User: The target is a type IV restriction endonuclease Mrr domain-containing protein from Thermoprotei: MPKRRGSRLEDLVASRYRKAGYDVRKHLITDMGEIDVFSRRNRKRFAIEVKSGKQTLTSTDVWKHIRKSRSLRAKPKFIVGPNVKFTSKARSIAKELGVSIMRLKFSRRKGRK
The starting antibody Fv, numbered sequentially along each chain, is: VH: EVQLVESGGGLVQPGGSLRLSCAASGFTFSSYAMTWVRQAPGKGLEWVSVIGFDGDTDYADSVKGRFTISRHNSKNTLFLQMNSLRAEDTAVYYCARVGDLIQFDVWGQGTTVTVSS VL: DIQMTQSPSSLSASVGDRVTITCRASQSINLWLNWYQQKPGKAPKLLIFAARYLHTGAPSRFSGSGSGTDFTLTISSLQPEDFATYYCQQDNLYSPYTFGQGTKLEIK

This is the structural model for those sequences.
């Protein structure tokens, strides 16, 4: 299978977790699909879906990530850019099932990325 | 048909060792975490150990340092090596498959371990 | 470790009764609670996962409710084959994955 190119946001997320002392794997293949960033330290494990660009995530997308994450005994997280949206049902499910959603803001271009 | 079959139980003296096996069939074994749960006579269920499909392991405090969970994916087999056995380890030992949401969705019928002088 | 406490420890009920069994977690586990049924001499079977979702093949008379720390298993109309011990179990991500002590249901 051809390798998927990593995004800049994925690299930033991986770097932040590595600096915090986590062992990090990008593009971890599972039977439920690919985990963008997998990190672990001691018993803490995170399966991170990284989304950028303009898109809307549905409840189906959230459930798919929950299944992938829990199959690895990892806490599901989304780390998303400023133009990524969640439907109201997707946000409700994420809250009810303990899915972390973090939105990264970018500083002005050329000085920050 | 998804099946799990335990074996290797028996009578052993305190301080002894046993190795339990769990033969899996009817599903892609290497894709699932697997677990051991035990039940002492007349008592409830007690989680013992888990192994991820990636080999990551964890143990109940009562067995840490004495029990080792392992798997041989090409043979569809889960193992529990039990060392330094104690009377309180006497139980029926079940293997179970860990589902996508960590629920134990398929169970074997168990194998009995008796630790007695 | 998260402790799980079931109530009652045992009960007797008649065929057709509505039966309720409760489970309390020592800290919040969101919806990450499972219910298992175990008949004498048999392995446990999964009935309910994520507090309220019926496992494939489980009878529709079983239902689950609750979130956080307080959870309930309900059998809407008790049948003779429901004689068993019922266990709740938390799987709030990290091991250990602790079980309640069990509730033995006897049918009069």
């Amino acid at each position: 299978m051809p390798k998927r190119r990593g995004s800049r946001l994925e690299d930033l997320v991986a770097s932040r977790y590595r600096k915090a002392g986590y062992d990090v794997r990008k593009h971890l293949i599972t039977d439920m699909g690919e985990i963008d960033v997998f990190s672990r330290r001691n018993r803490k494990r995170f399966a991170i879906e990284v989304k950028s660009g303009k898109q809307t995530l549905t409840s189906t997308d959230v459930w798919k990530h929950i299944r992938k994450s829990r199959s690895l005994r990892a806490k599901p997280k989304f780390i998303v850019g400023p133009n990524v949206k969640f439907t109201s049902k997707a946000r409700s499910i994420a809250k009810e099932l303990g899915v972390s959603i973090m939105r990264l803001k970018f500083s002005r271009r050329k000085g920050r990325k | 048909e998804v099946q799990l079959v335990e074996s290797g139980g028996g009578l052993v003296q305190p301080g002894g060792s046993l190795r339990l096996s769990c033969a899996a069939s009817g599903f892609t074994f290497s894709s699932y975490a697997m677990t051991w749960v035990r039940q002492a006579p007349g008592k409830g269920l007690e989680w013992v150990s888990v192994i991820g499909f990636d080999g990551d392991t964890d143990y109940a405090d009562s067995v840490k340092g004495r029990f080792t969970i392992s798997r041989h994916n090409s043979k569809n087999t889960l193992f529990l090596q039990m060392n330094s056995l104690r009377a309180e380890d006497t139980a029926v030992y079940y293997c179970a498959r860990v589902g996508d949401l960590i629920q134990f969705d398929v169970w074997g019928q168990g194998t009995t371990v008796t630790v007695s002088s | 470790d998260i402790q799980m406490t079931q109530s009652p420890s045992s009960l007797s009920a008649s065929v057709g009764d509505r039966v309720t069994i409760t489970c309390r977690a020592s800290q919040s586990i969101n919806l990450w609670l499972n219910w298992y049924q175990q008949k004498p001499g048999k392995a446990p079977k999964l009935l309910i996962f994520a507090a309220r979702y019926l496992h494939t093949g489980a009878p529709s008379r079983f239902s689950g409710s609750g979130s956080g720390t307080d959870f309930t298993l309900t059998i809407s109309s008790l049948q003779p084959e429901d004689f068993a011990t019922y266990y709740c179990q938390q799987d709030n991500l990290y091991s250990p994955y602790t079980f309640g002590q069990g509730t033995k249901l006897e049918i009069k």

Model: All structures and binding outcomes here are predictions, not measurements.

User: Light N30 grazes target E96 and G98. Might the N30→D design be expected to bind more poorly?

Model: Yes, far poorer binding is expected, with no reliable pose. The added negative charge probably repels E96.

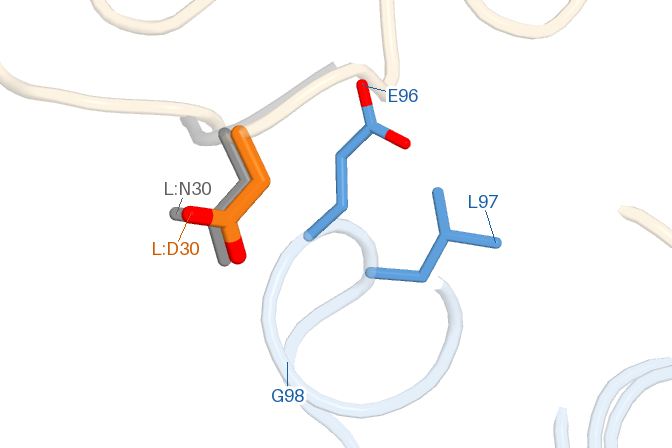
Light N30→D near target E96, L97 and G98, with old side chains gray, new ones orange and target residues blue. The close-ups each come from a single predicted structure, whose polar contacts are dashed; the text follows the consensus of the predictions, so the two can differ.

User: Light Y53, in CDR-L2, rests against target W63. I only have budget for mutations that improve binding. Does Y53→R qualify?

Model: It qualifies; predicted binding goes up, and this becomes the parent sequence. Arginine keeps the W63 contact, perhaps gaining a cation–π attraction that outweighs its closeness to the positive target R67.

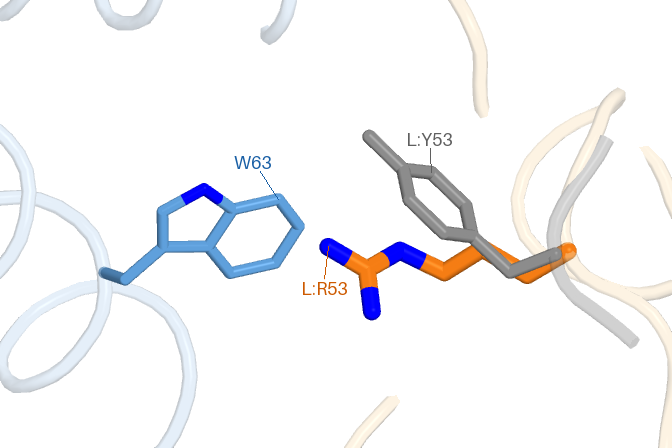
Light Y53→R beside target W63.

User: Light N30 now touches target L97. How does binding shift, if at all, with N30→Y?

Model: The prediction shifts upward, so the mutation is kept. Tyrosine lies across target E96, L97 and G98, probably covering more of this helix end without adding charge.

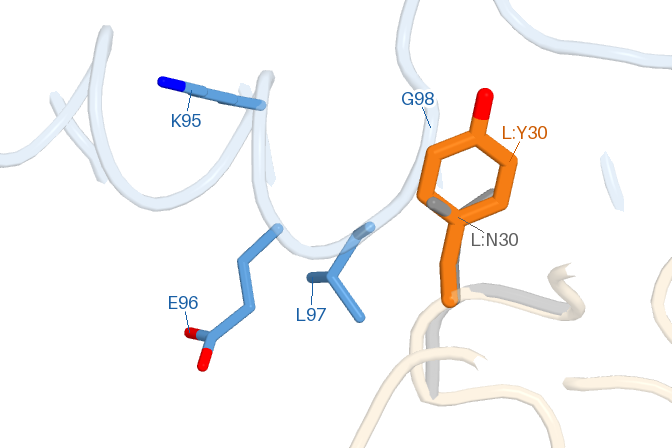
Light N30→Y near target K95, E96, L97 and G98.

User: Heavy L101 contacts target W63, R67 and R70, heavy I102 touches R70, and light Y30 covers E96 to G98. Would you call heavy L101→F/heavy I102→F/light Y30→F a stronger or weaker binder?

Model: Far weaker in the model, with no dependable pose. Two new rings may crowd CDR-H3 against the target helix, though the lost tyrosine hydroxyl could also matter.

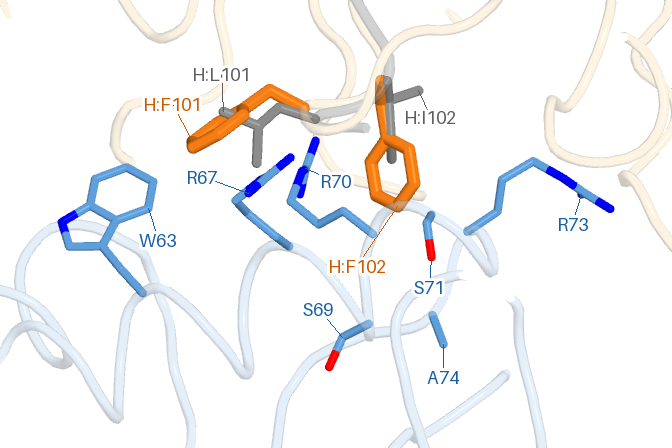
Heavy L101→F/I102→F, overlaid on the parent pose, near target W63, R67 and R70.

User: Light Y30 covers that same helix end, light R53 meets target W63, and light N92 brushes R70. Might light Y30→L/R53→N/N92→V bind more poorly?

Model: Yes, much poorer binding is predicted, and the placement is uncertain. The design removes both earlier gains, a plausible cause, but no mutation is isolated.

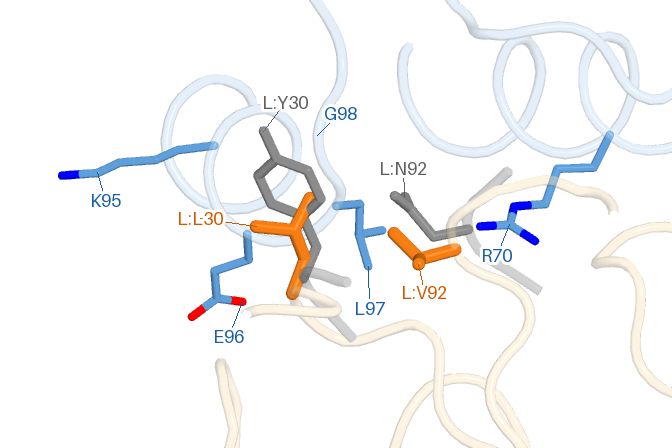
Light Y30→L/N92→V near target R70, E96 and L97.

User: Heavy S30 has no lasting contact, heavy D58 forms a salt bridge with target R43, and the heavy Y59 backbone hydrogen-bonds to R43. Does heavy S30→P/D58→R/Y59→M qualify for my budget?

Model: It doesn't; predicted binding falls steeply, leaving no trustworthy pose. Reversing a charge beside R43 is the natural suspect, although the other mutations may contribute.

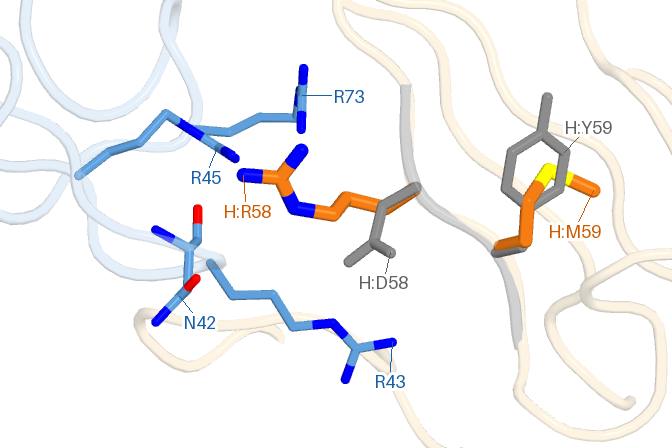
Heavy D58→R/Y59→M, overlaid on the parent pose, near target R43, R45 and R73.

User: Light W32 nestles against target I66, R70 and L97 and hydrogen-bonds to the L97 backbone. How does binding shift with W32→I?

Model: Sharply downward in the prediction, with no convincing pose. Isoleucine cannot donate that hydrogen bond and is probably too small to span the three residues.

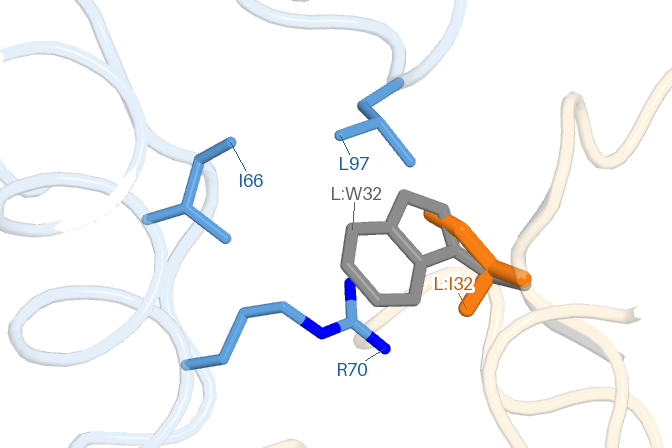
Light W32→I, overlaid on the parent pose, near target I66, R70 and L97.

User: Heavy I102 leans on target R70, light L31 touches E96 and L97, and light L93 skims K75. Is heavy I102→Q/light L31→S/light L93→D stronger or weaker?

Model: Stronger, as modelled, and it becomes the parent sequence. Heavy Q102 hydrogen-bonds to the target R70 backbone and reaches R73. Light S31 hydrogen-bonds to E96 through both side chain and backbone, and light D93 forms a salt bridge with K75. Several R43 contacts disappear, but polar partners seem to suit these charged sites better than hydrophobic ones. The credit is shared.

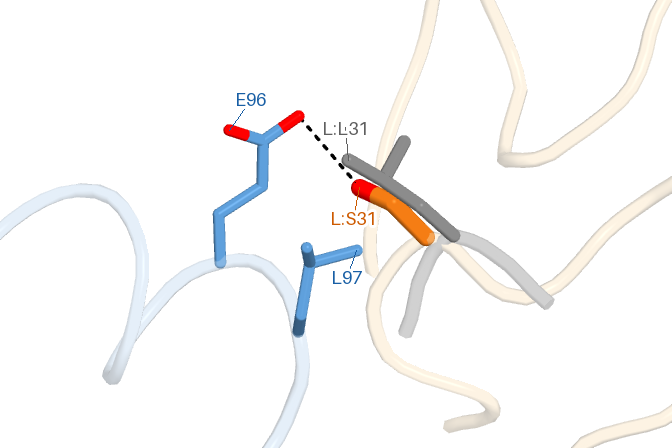
Light L31→S beside target E96 and L97.

User: Heavy D54 pairs with target R45, heavy L101 contacts W63, R67 and R70, and light D91 forms a salt bridge with R70. Might heavy D54→Q/heavy L101→I/light D91→Y bind more poorly?

Model: No; binding should be similar, and the parent sequence stays. Both salt bridges and the W63 contact go, while heavy I101 and light Y91 keep backbone hydrogen bonds to R70. A new salt bridge from heavy D61 to target R43 may partly compensate.

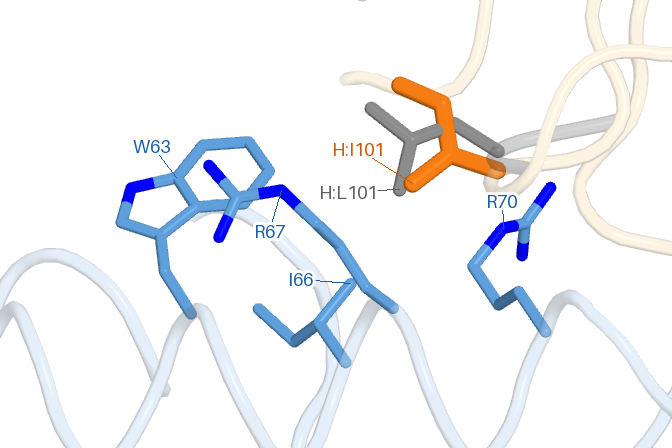
Heavy L101→I near target W63, I66, R67 and R70.

User: Heavy D58 pairs with both target R43 and R73. Is D58→E worth my budget?

Model: It isn't; predicted binding is flat, so aspartate stays. Glutamate pairs only with R43, suggesting that the charge matters more than the exact reach.

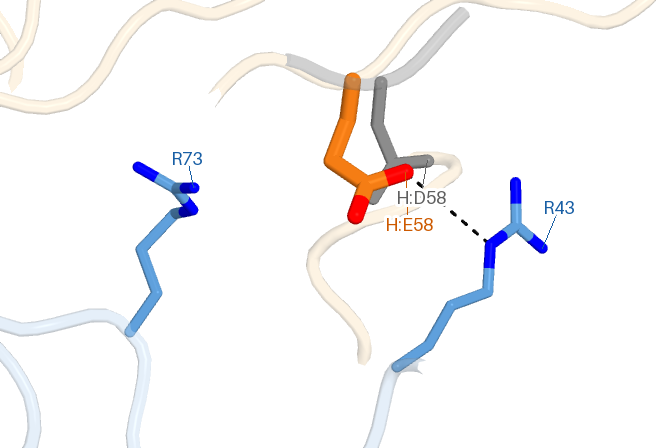
Heavy D58→E near target R43 and R73.

User: Heavy I51 just reaches target R73, and light S31 hydrogen-bonds to E96. How does binding shift with heavy I51→G/light S31→F?

Model: It is predicted to shift far downward. Light F31 touches target E96 and L97 but loses the hydrogen bonds, and heavy G51 makes no lasting contact. Glycine may also loosen the base of CDR-H2, so either mutation could be responsible.

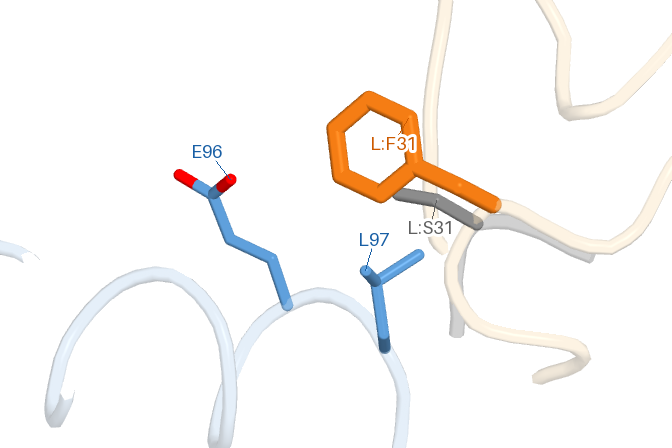
Light S31→F beside target E96 and L97.

User: Heavy V50 only grazes target R73. Would V50→M be stronger or weaker?

Model: Neither; the prediction is comparable, and valine stays. Methionine packs more fully against R73, and heavy D100 gains a salt bridge to target R67. Lost contacts with target D31, M32 and R45 may cancel those gains.

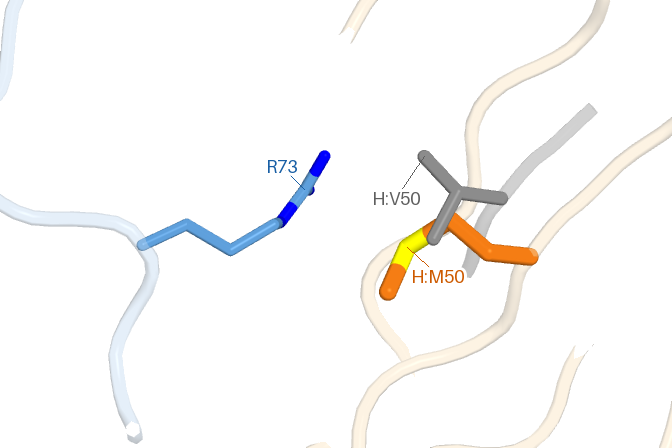
Heavy V50→M beside target R73.

User: In CDR-L3, the light N92 backbone hydrogen-bonds to target K75, while light Y94 hydrogen-bonds to R70 and lies against R70 and R73. Might light N92→V/Y94→F bind more poorly?

Model: No; it should bind better, and both mutations join the parent sequence. The light V92 backbone bonds to target R70, and light F94 spreads over R70, R73, A74 and K75. Heavy Q102 and light S95 gain hydrogen bonds to R73. The loop seems to settle more snugly, though the two effects cannot be separated here.

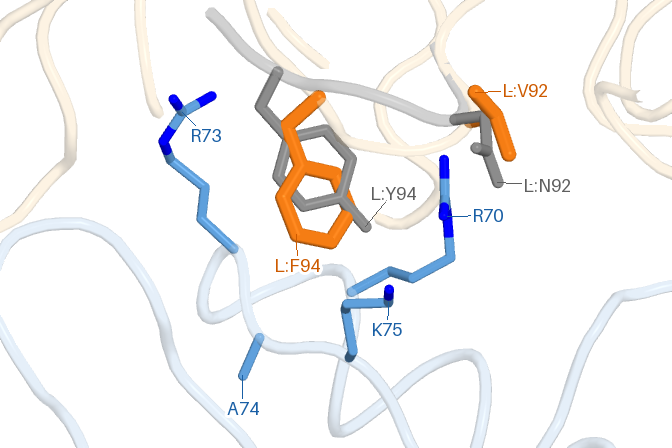
Light N92→V/Y94→F near target R70, R73, A74 and K75.

User: Light S31 still hydrogen-bonds to target E96. Does S31→D earn a place in my budget?

Model: It doesn't; predicted binding drops heavily. The pose moves, and the aspartate finds no stable partner. As at light position 30, repulsion from E96 is the likely reason.

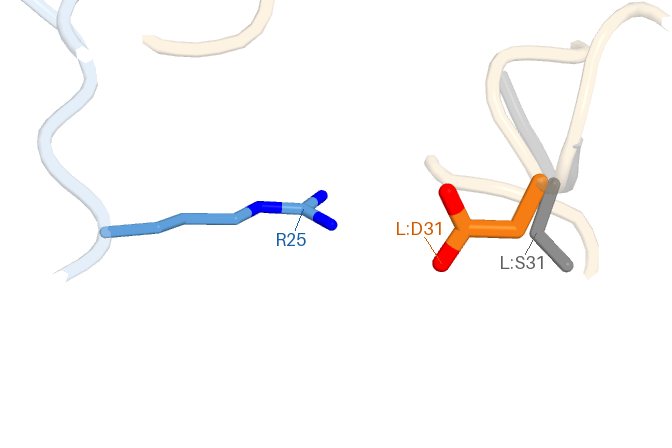
Light S31→D, with the parent binder overlaid on the new pose and target R25 shown.

User: Heavy D56 forms salt bridges with target R40 and R45, and light F94 covers R70, R73, A74 and K75. How does binding shift with heavy D56→Q/light F94→Y?

Model: It shifts downward in the model, so neither is kept. Heavy Q56 trades both salt bridges for a hydrogen bond to R45. Light Y94 bonds to the target A74 backbone but loses K75. The lost charge may matter, but so may the restored hydroxyl.

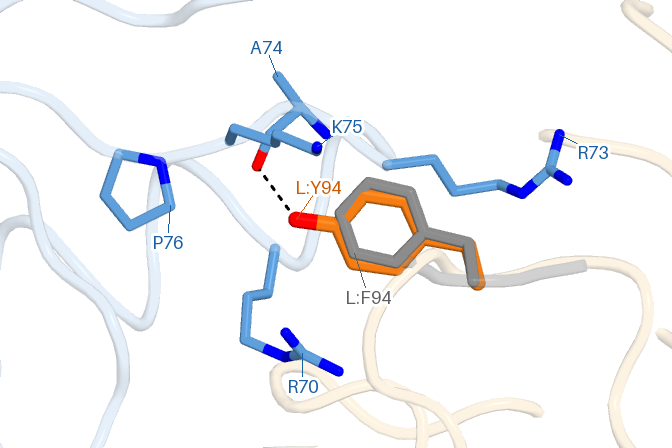
Light F94→Y near target R70, R73, A74, K75 and P76.

User: Which design is best overall?

Model: The one carrying heavy I102→Q and light N30→Y/L31→S/Y53→R/N92→V/L93→D/Y94→F. It is predicted to bind far better than the start, with a confidently modelled interface.

Its sequence is: VH: EVQLVESGGGLVQPGGSLRLSCAASGFTFSSYAMTWVRQAPGKGLEWVSVIGFDGDTDYADSVKGRFTISRHNSKNTLFLQMNSLRAEDTAVYYCARVGDLQQFDVWGQGTTVTVSS VL: DIQMTQSPSSLSASVGDRVTITCRASQSIYSWLNWYQQKPGKAPKLLIFAARRLHTGAPSRFSGSGSGTDFTLTISSLQPEDFATYYCQQDVDFSPYTFGQGTKLEIK

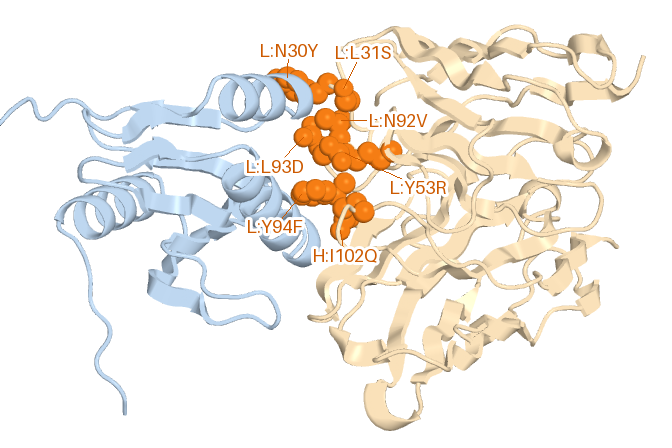
The final complex, with the target pale blue, the binder pale orange and mutated side chains as orange spheres.

User: What does this target want from a binder?

Model: The predictions favor acidic residues facing its basic surface: heavy D54, D56 and D58 toward target R40, R43 and R45, and light D91 and D93 toward R70 and K75. Not all look essential, since heavy D54 and light D91 can go in one design that holds level, and glutamate serves at heavy 58.

Around target R70 and R73, they favor polar heavy Q102, aromatic light F94 and backbone hydrogen bonds from heavy 101 and light 91 and 92, with valine at 92. Target W63 suits light R53. The patch around target I66, E96 and L97 favors large aromatics at light 30 and 32, specifically tyrosine and tryptophan, with a small hydrogen-bonding serine between them.

The predictions argue against acids at light 30 or 31 and against shrinking light W32. Less certainly, since these come with other mutations, they disfavor a positive charge at heavy 58, a neutral heavy 56, and bulky rings at heavy 101 and 102 or light 31.